Substitutions in a minibinder against a Nakamurella pyridoxamine 5'-phosphate oxidase family protein

The target is a pyridoxamine 5'-phosphate oxidase family protein from Nakamurella.

Target sequence: MQVIDHSAVSTLSTQECYSLIRTQSVGRLGVVVNHWPVVVPVSFSLDGEVIVIRSKSGGKLTHANHANVTFEVDSIDEATRTGWSVLFRGQAEELTPAHDQDLIRRTKATGVTPWVPGPDFSWVRIIPHGISGRRITRLRDTDWDLGTAAYM

Starting binder sequence: MDEFDRLEREIRRLARRFERKFRALGDPGVASHIEGIADNRDWLLRELAKARRERDPRARREALRFIRRRKRDQREPERSILRAIRRERR

Computed backbone of the complex, before any changes:
Amino acid sequence: MQVIDHSAVSTLSTQECYSLIRTQSVGRLGVVVNHWPVVVPVSFSLDGEVIVIRSKSGGKLTHANHANVTFEVDSIDEATRTGWSVLFRGQAEELTPAHDQDLIRRTKATGVTPWVPGPDFSWVRIIPHGISGRRITRLRDTDWDLGTAAYM
Amino acid sequence: MDEFDRLEREIRRLARRFERKFRALGDPGVASHIEGIADNRDWLLRELAKARRERDPRARREALRFIRRRKRDQREPERSILRAIRRERR
């Protein structure tokens, strides 16, 4: 496969998206706060198809419960300008003692810990509404050499 | 009616039920929740269309299990949102 700009972008399937994000432990939560899009890095894991994160009380996520949110996970090789990114769309649900005990146990069993320790972190589940992703690949150097040979 | 047609109808019916419940609240803020319901419906319908075309029986069964699981697991979060909005109105 050849592209004019030495890159190729392909669409990831849902299964590929989930397989890729399972290899990572940090993503970016997108949330609207006072009419502004806010993006914050957070540790995460998966409970099946559900993203699990920790949310600090009183932080920017305080009013995200029941909100539509986005979650982005990627892996980029900066030297080669290749990699993948996945955008997860879903709804944030803060875990409370009123939730089903099996759900609580399953959520906590993911073991997500914040990178920055502190008090009063809640558990948040991001219930999926959709997932999409892209992969960026590079052309091989031999393909470039064949193109320059056409000068001659 | 085959399995794919039945599941399609179930996906659409569930989305319509929750959309109606949110609209009945009369709150301008429900627009975003209705968008989320539609987004989820469309995602599952796309996955269902892919599953219908999938020739590998194992992959097809896995796709159908995924779709059914997502449909089932979405119900309680939507109910939780409806309850929370009703509570705010008091």

Every structure and outcome here is a computed view of the interface, not a laboratory measurement.

The first candidate, F66Y+P77R, has far lower predicted affinity than the starting design, which remains the running best. Both positions lie in binder helix 3, where F66 rests against target T14, Y18 and E49, and P77 against target I127. The variant docks differently: the tyrosine hydrogen-bonds to target E93, and the arginine to target N68 and the backbone of H66. The added polar groups may suit the original packing sites poorly, but either substitution could be responsible.

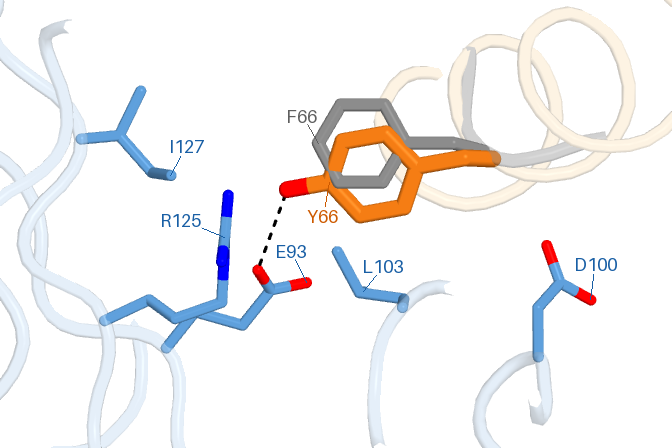
F66Y near target E93, D100 and L103, with the old binder laid onto the new pose, the old side chain gray, the new one orange and target residues blue. Dashes in these pictures mark polar contacts in a single prediction; the text goes by what most predictions agree on, which may be fewer bonds.

For R69Y+R70L, predicted binding moves sharply downward. Both helix 3 arginines originally form salt bridges with E49, in a target loop. The tyrosine instead hydrogen-bonds to target D47, while the leucine keeps the packing against E49 but loses that against target P128. Leaving the acidic E49 without either positive partner is a likely cost.

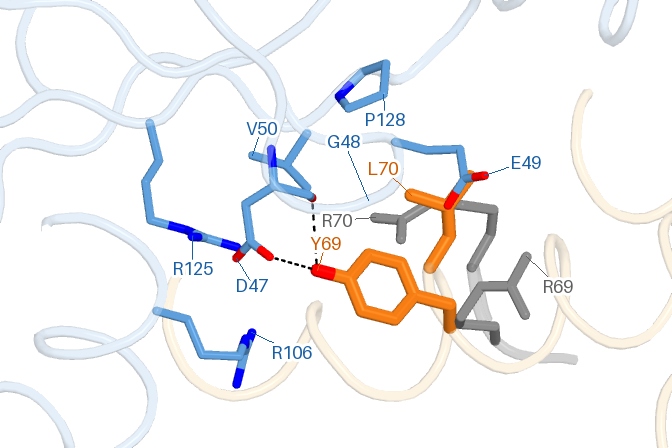
R69Y+R70L with target D47, G48, E49 and P128.

Versus the running best, E78M+A84Q is predicted to bind about equally well, and it is not kept. In helix 3, position 78 only grazes the target as either glutamate or methionine. Glutamine at 84 retains alanine's contact with target H66 and adds a hydrogen bond to it. A new hydrogen bond may bring little when it merely replaces one to water.

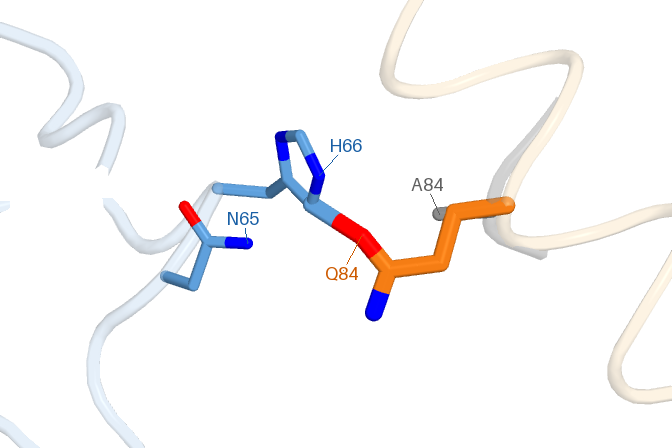
A84Q beside target N65 and H66.

The D39P+E47Q candidate is modelled as engaging the target far less strongly than the running best. From binder helix 2, D39 forms a salt bridge with target R89, and E47 a hydrogen bond with target T14. The variant cannot be placed reliably, so its contacts are unknown. Proline removes the charge and tends to disrupt a helix, making it a plausible cause, though its effect is not isolated.

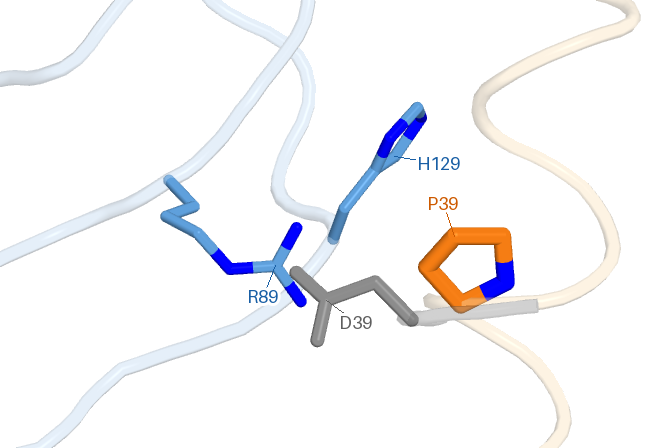
D39P with target R89 and H129.

With Q74S+S80A, predicted affinity is roughly maintained, and the running best stands. In helix 3, Q74 only brushes target I127 and P128, and S80 target H66 and E93. Neither smaller replacement makes a lasting contact, suggesting that the original side chains contribute little in this design.

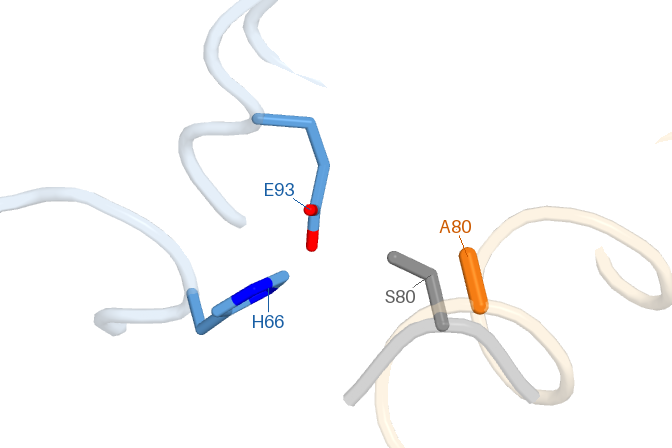
S80A near target H66 and E93.

F66Y+R69D sends predicted binding steeply downward. The substitutions alter the phenyl ring lying against target T14, Y18 and E49, and remove an arginine paired with E49. No dependable bound arrangement emerges. Aspartate could repel E49, and the tyrosine hydroxyl could be hard to accommodate where phenylalanine fits.

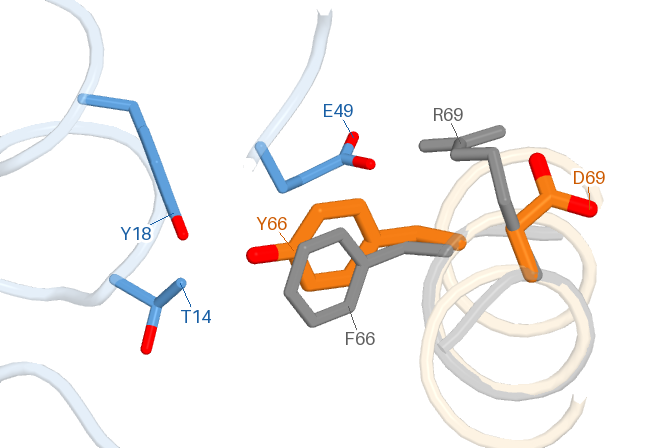
F66Y+R69D laid onto the earlier design's pose, with target T14, Y18 and E49.

Against the running best, E47S+I81E is expected to be much the weaker binder. Binder E47 hydrogen-bonds to target T14, while I81, in helix 3, lies against H66 and Q91 on the target's strands. The variant's placement is uncertain. Serine may be too short to reach T14, and glutamate would bring a charge, costly to strip of water, into a site filled by hydrocarbon.

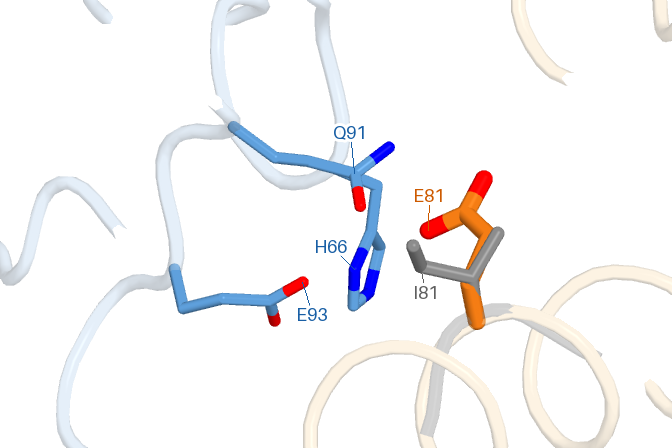
I81E laid onto the earlier design's pose, with target H66, Q91 and E93.

The S32K+F66L candidate is predicted to hold the target far less strongly than the running best. S32, in binder helix 2, makes a backbone hydrogen bond to target N68, which lysine could in principle retain if its bulk fits. Leucine keeps position 66 nonpolar but lacks the flat ring that meets target T14, Y18 and E49. With no trustworthy complex for the variant, crowding and lost packing both remain conjecture.

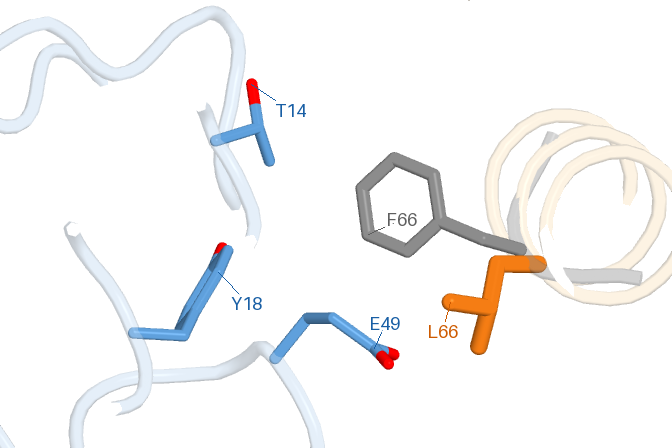
F66L laid onto the earlier design's pose, with target T14, Y18 and E49.

Predicted affinity increases with R70I+S80R, which becomes the running best. Isoleucine gives up a salt bridge to target E49 but still packs against it, and binder R69 remains as its charged partner. Where S80 scarcely reached the target, arginine forms a salt bridge with target E93 and both hydrogen-bonds to and rests against target H99. These contacts plausibly outweigh the loss, although the substitutions are not tested apart. The contrast with R69Y+R70L suggests that position 70 can be nonpolar when R69 is present.

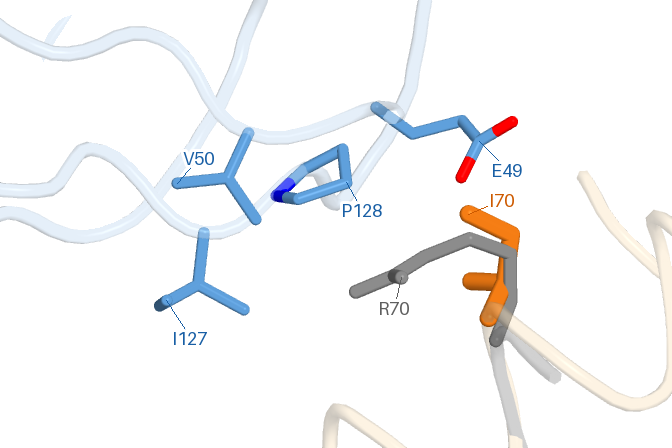
R70I with target E49, V50, I127 and P128.

For Q74T+P77Y, the predicted direction of binding is downward. Threonine, like the glutamine before it, only skims the target. Tyrosine extends proline's contact with target I127 to Q91 and E93. However, binder I81 loses its packing against target Q91, and binder R80 loses its packing against target H99 while approaching the like charge of target R125. The large ring may gain its contacts at its neighbours' expense.

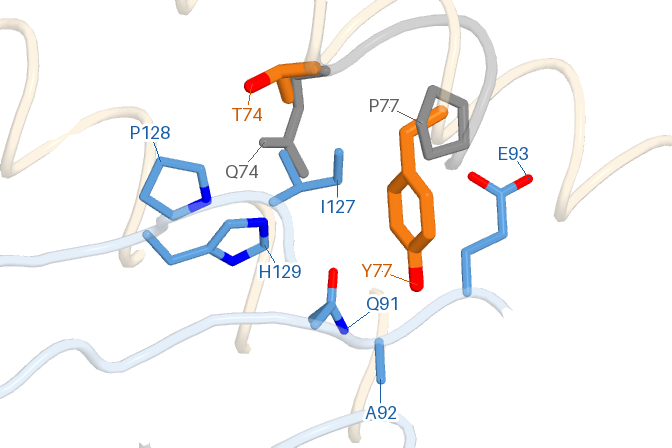
Q74T+P77Y with target Q91, E93, I127 and P128.

Compared with the running best, G36N+P77L is predicted to be a far weaker binder. G36, in binder helix 2, has a backbone hydrogen bond to target H129 in the running best, and P77 sits against target I127. Both substitutions add bulk close to the target's strands and might crowd them, but the variant has no reliable docking to confirm this.

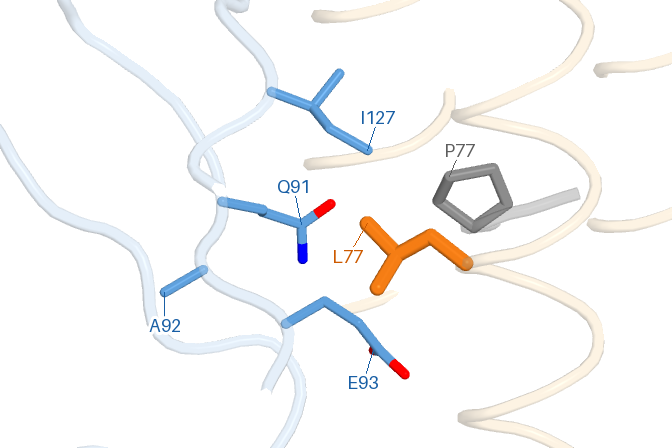
P77L with target Q91, A92, E93 and I127.

The N40T+E78K candidate is computed to engage the target more strongly than the running best, and takes its place. In helix 2, threonine loosens the contact that N40 made with target H129. Lysine at 78 hydrogen-bonds to target Q91 and H129, which glutamate hardly reached. Binder Q74 also gains a hydrogen bond to the backbone of target P128, while binder G36 loses its bond to H129. A long hydrogen-bond donor at 78 may explain the gain, consistent with the unchanged result when methionine was tried, though N40T may contribute.

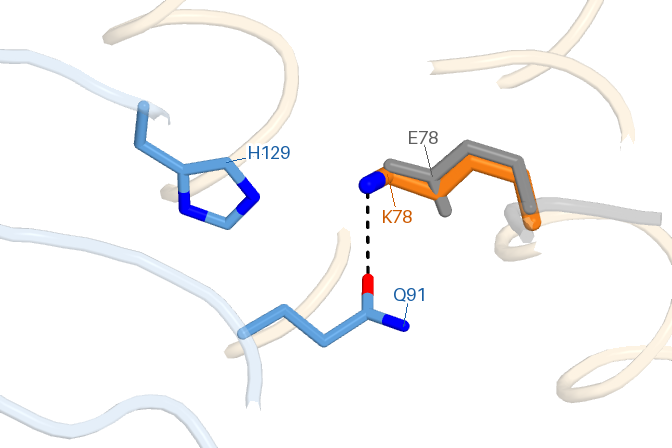
E78K with target Q91 and H129.

The predicted affinity of I70A+R80F falls greatly. Alanine loses isoleucine's packing against target E49. Phenylalanine lies against target H66, A98 and H99, but cannot reproduce arginine's salt bridge to target E93 or its hydrogen bond to H99. Binder K78 also loses its bond to target H129. The new aromatic contact apparently does not repay these combined losses.

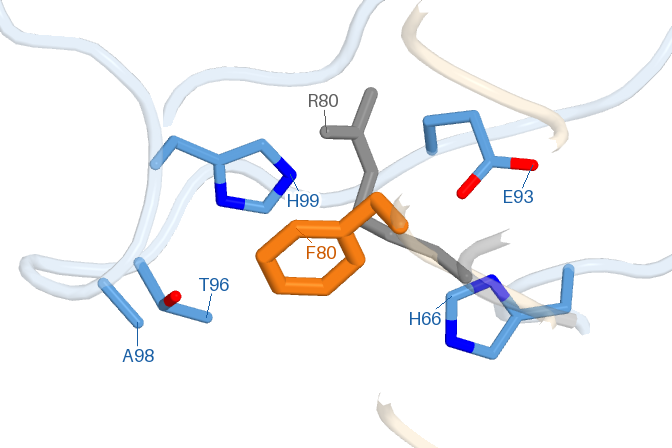
R80F with target H66, E93, A98 and H99.

D39E+P77Q moves predicted binding in neither direction to any clear degree, and is not carried forward. Glutamate preserves aspartate's salt bridge with target R89. Glutamine keeps proline's contact with target I127 and adds a hydrogen bond to the backbone of target Q91. Binder R80 meanwhile leaves target H99 and nears target R125, so gains and losses may cancel. Proline itself is evidently not essential at 77.

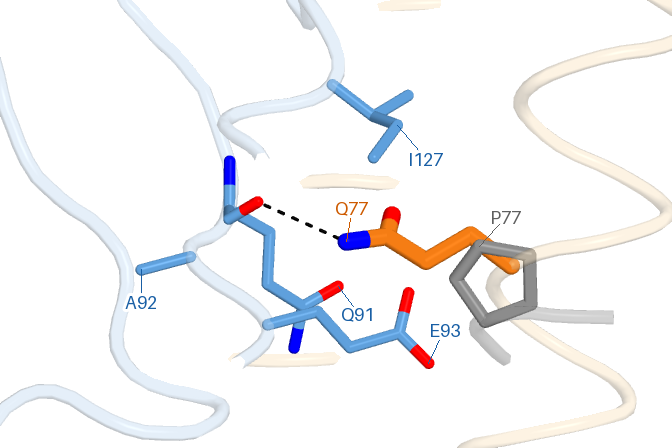
P77Q with target Q91, A92, E93 and I127.

Versus the running best, Q74I+P77L is expected to bind far more weakly. An isoleucine side chain cannot make glutamine's hydrogen bond to the backbone of target P128, and leucine replaces the proline against target I127. The variant finds no convincing position on the target. Both candidates carrying P77L share this fate, which casts suspicion on the branched leucine, although it is never tested alone.

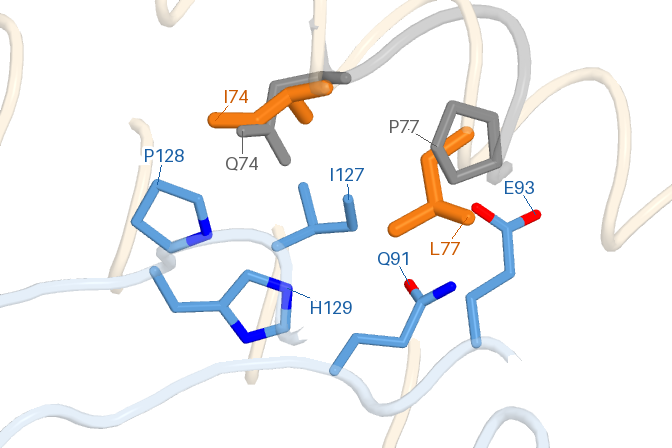
Q74I+P77L laid onto the earlier design's pose, with target Q91, I127, P128 and H129.

The G36N+D73E candidate is modelled as engaging the target less strongly than the running best. Both original residues make only glancing contact at this stage. Asparagine hydrogen-bonds to target N68 and H129, and glutamate, in helix 3, forms salt bridges with target R106 and R125. Binder S32 loses its bond to target N68, and binder I81 its packing against target Q91. Given the apparent gains, the contacts do not readily explain the decline.

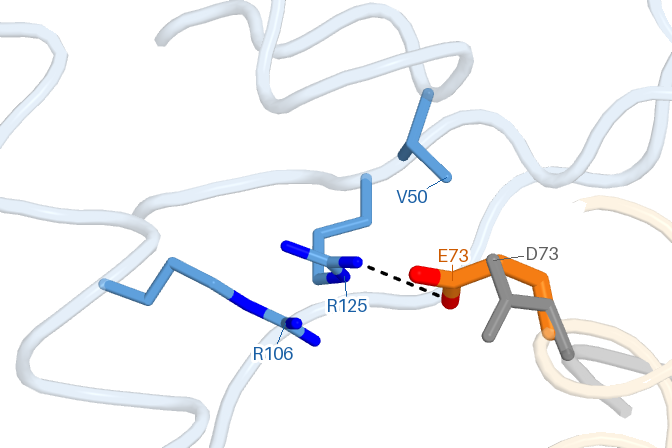
D73E with target V50, R106 and R125.

With H33T+I70F, predicted affinity decreases sharply. In helix 2, threonine exchanges histidine's faint contact with target H66 for a hydrogen bond to target Q91. Phenylalanine settles against target P128, whereas isoleucine met target E49. Binder W43 loses its own packing against P128 and its hydrogen bond to target T14, and binder E47 no longer packs against T14. The ring may be competing with the tryptophan for space, though H33T could share the blame.

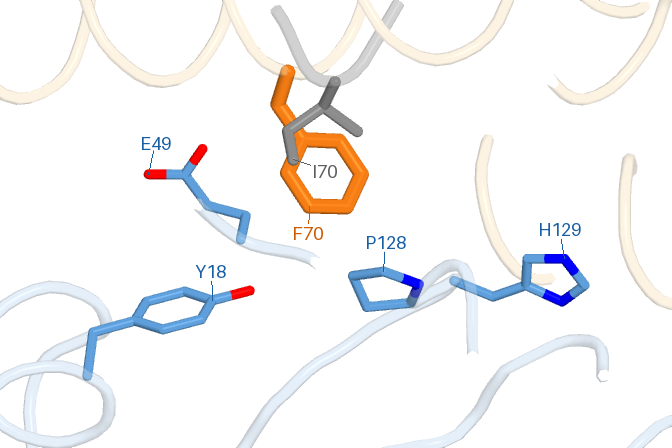
I70F with target Y18, E49, P128 and H129.

The best design overall carries N40T+R70I+E78K+S80R. It is predicted to bind far better than the starting design, and its interface is modelled with confidence.

Final binder sequence: MDEFDRLEREIRRLARRFERKFRALGDPGVASHIEGIADTRDWLLRELAKARRERDPRARREALRFIRRIKRDQREPKRRILRAIRRERR

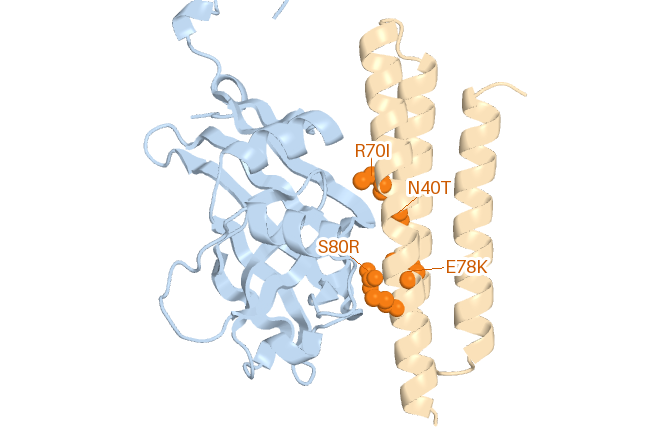
The whole final complex, with the target pale blue, the binder pale orange and the side chains that differ from the start as orange spheres.

The predictions favor a binder that combines closely fitted packing with long polar side chains. On helix 2, they favor an acid at 39, either aspartate or glutamate, opposite target R89. The best design also retains the S32 backbone bond to target N68, E47 bonded to target T14, and W43 spread across target T14 and P128 through I131. The tryptophan is never substituted, so its importance is inferred from its contacts.

On helix 3, the predictions favor phenylalanine at 66 against target T14 and Y18, with arginine at 69 and a medium-sized aliphatic residue at 70 meeting target E49. Along the target's strands, they favor glutamine at 74 for the P128 backbone, proline or glutamine at 77 against I127, lysine at 78 for Q91 and H129, arginine at 80 for E93 and the loop residue H99, and isoleucine at 81 against H66 and Q91.

Because every candidate pairs its substitutions, warnings about single positions are provisional. The predictions argue against replacing binder F66, leaving target E49 without a positive partner, and placing proline at binder position 39, alanine or phenylalanine at 70, leucine, arginine or tyrosine at 77, phenylalanine at 80 or an acid at 81. New contacts appear most useful when they leave the packing of binder W43 and I81 intact.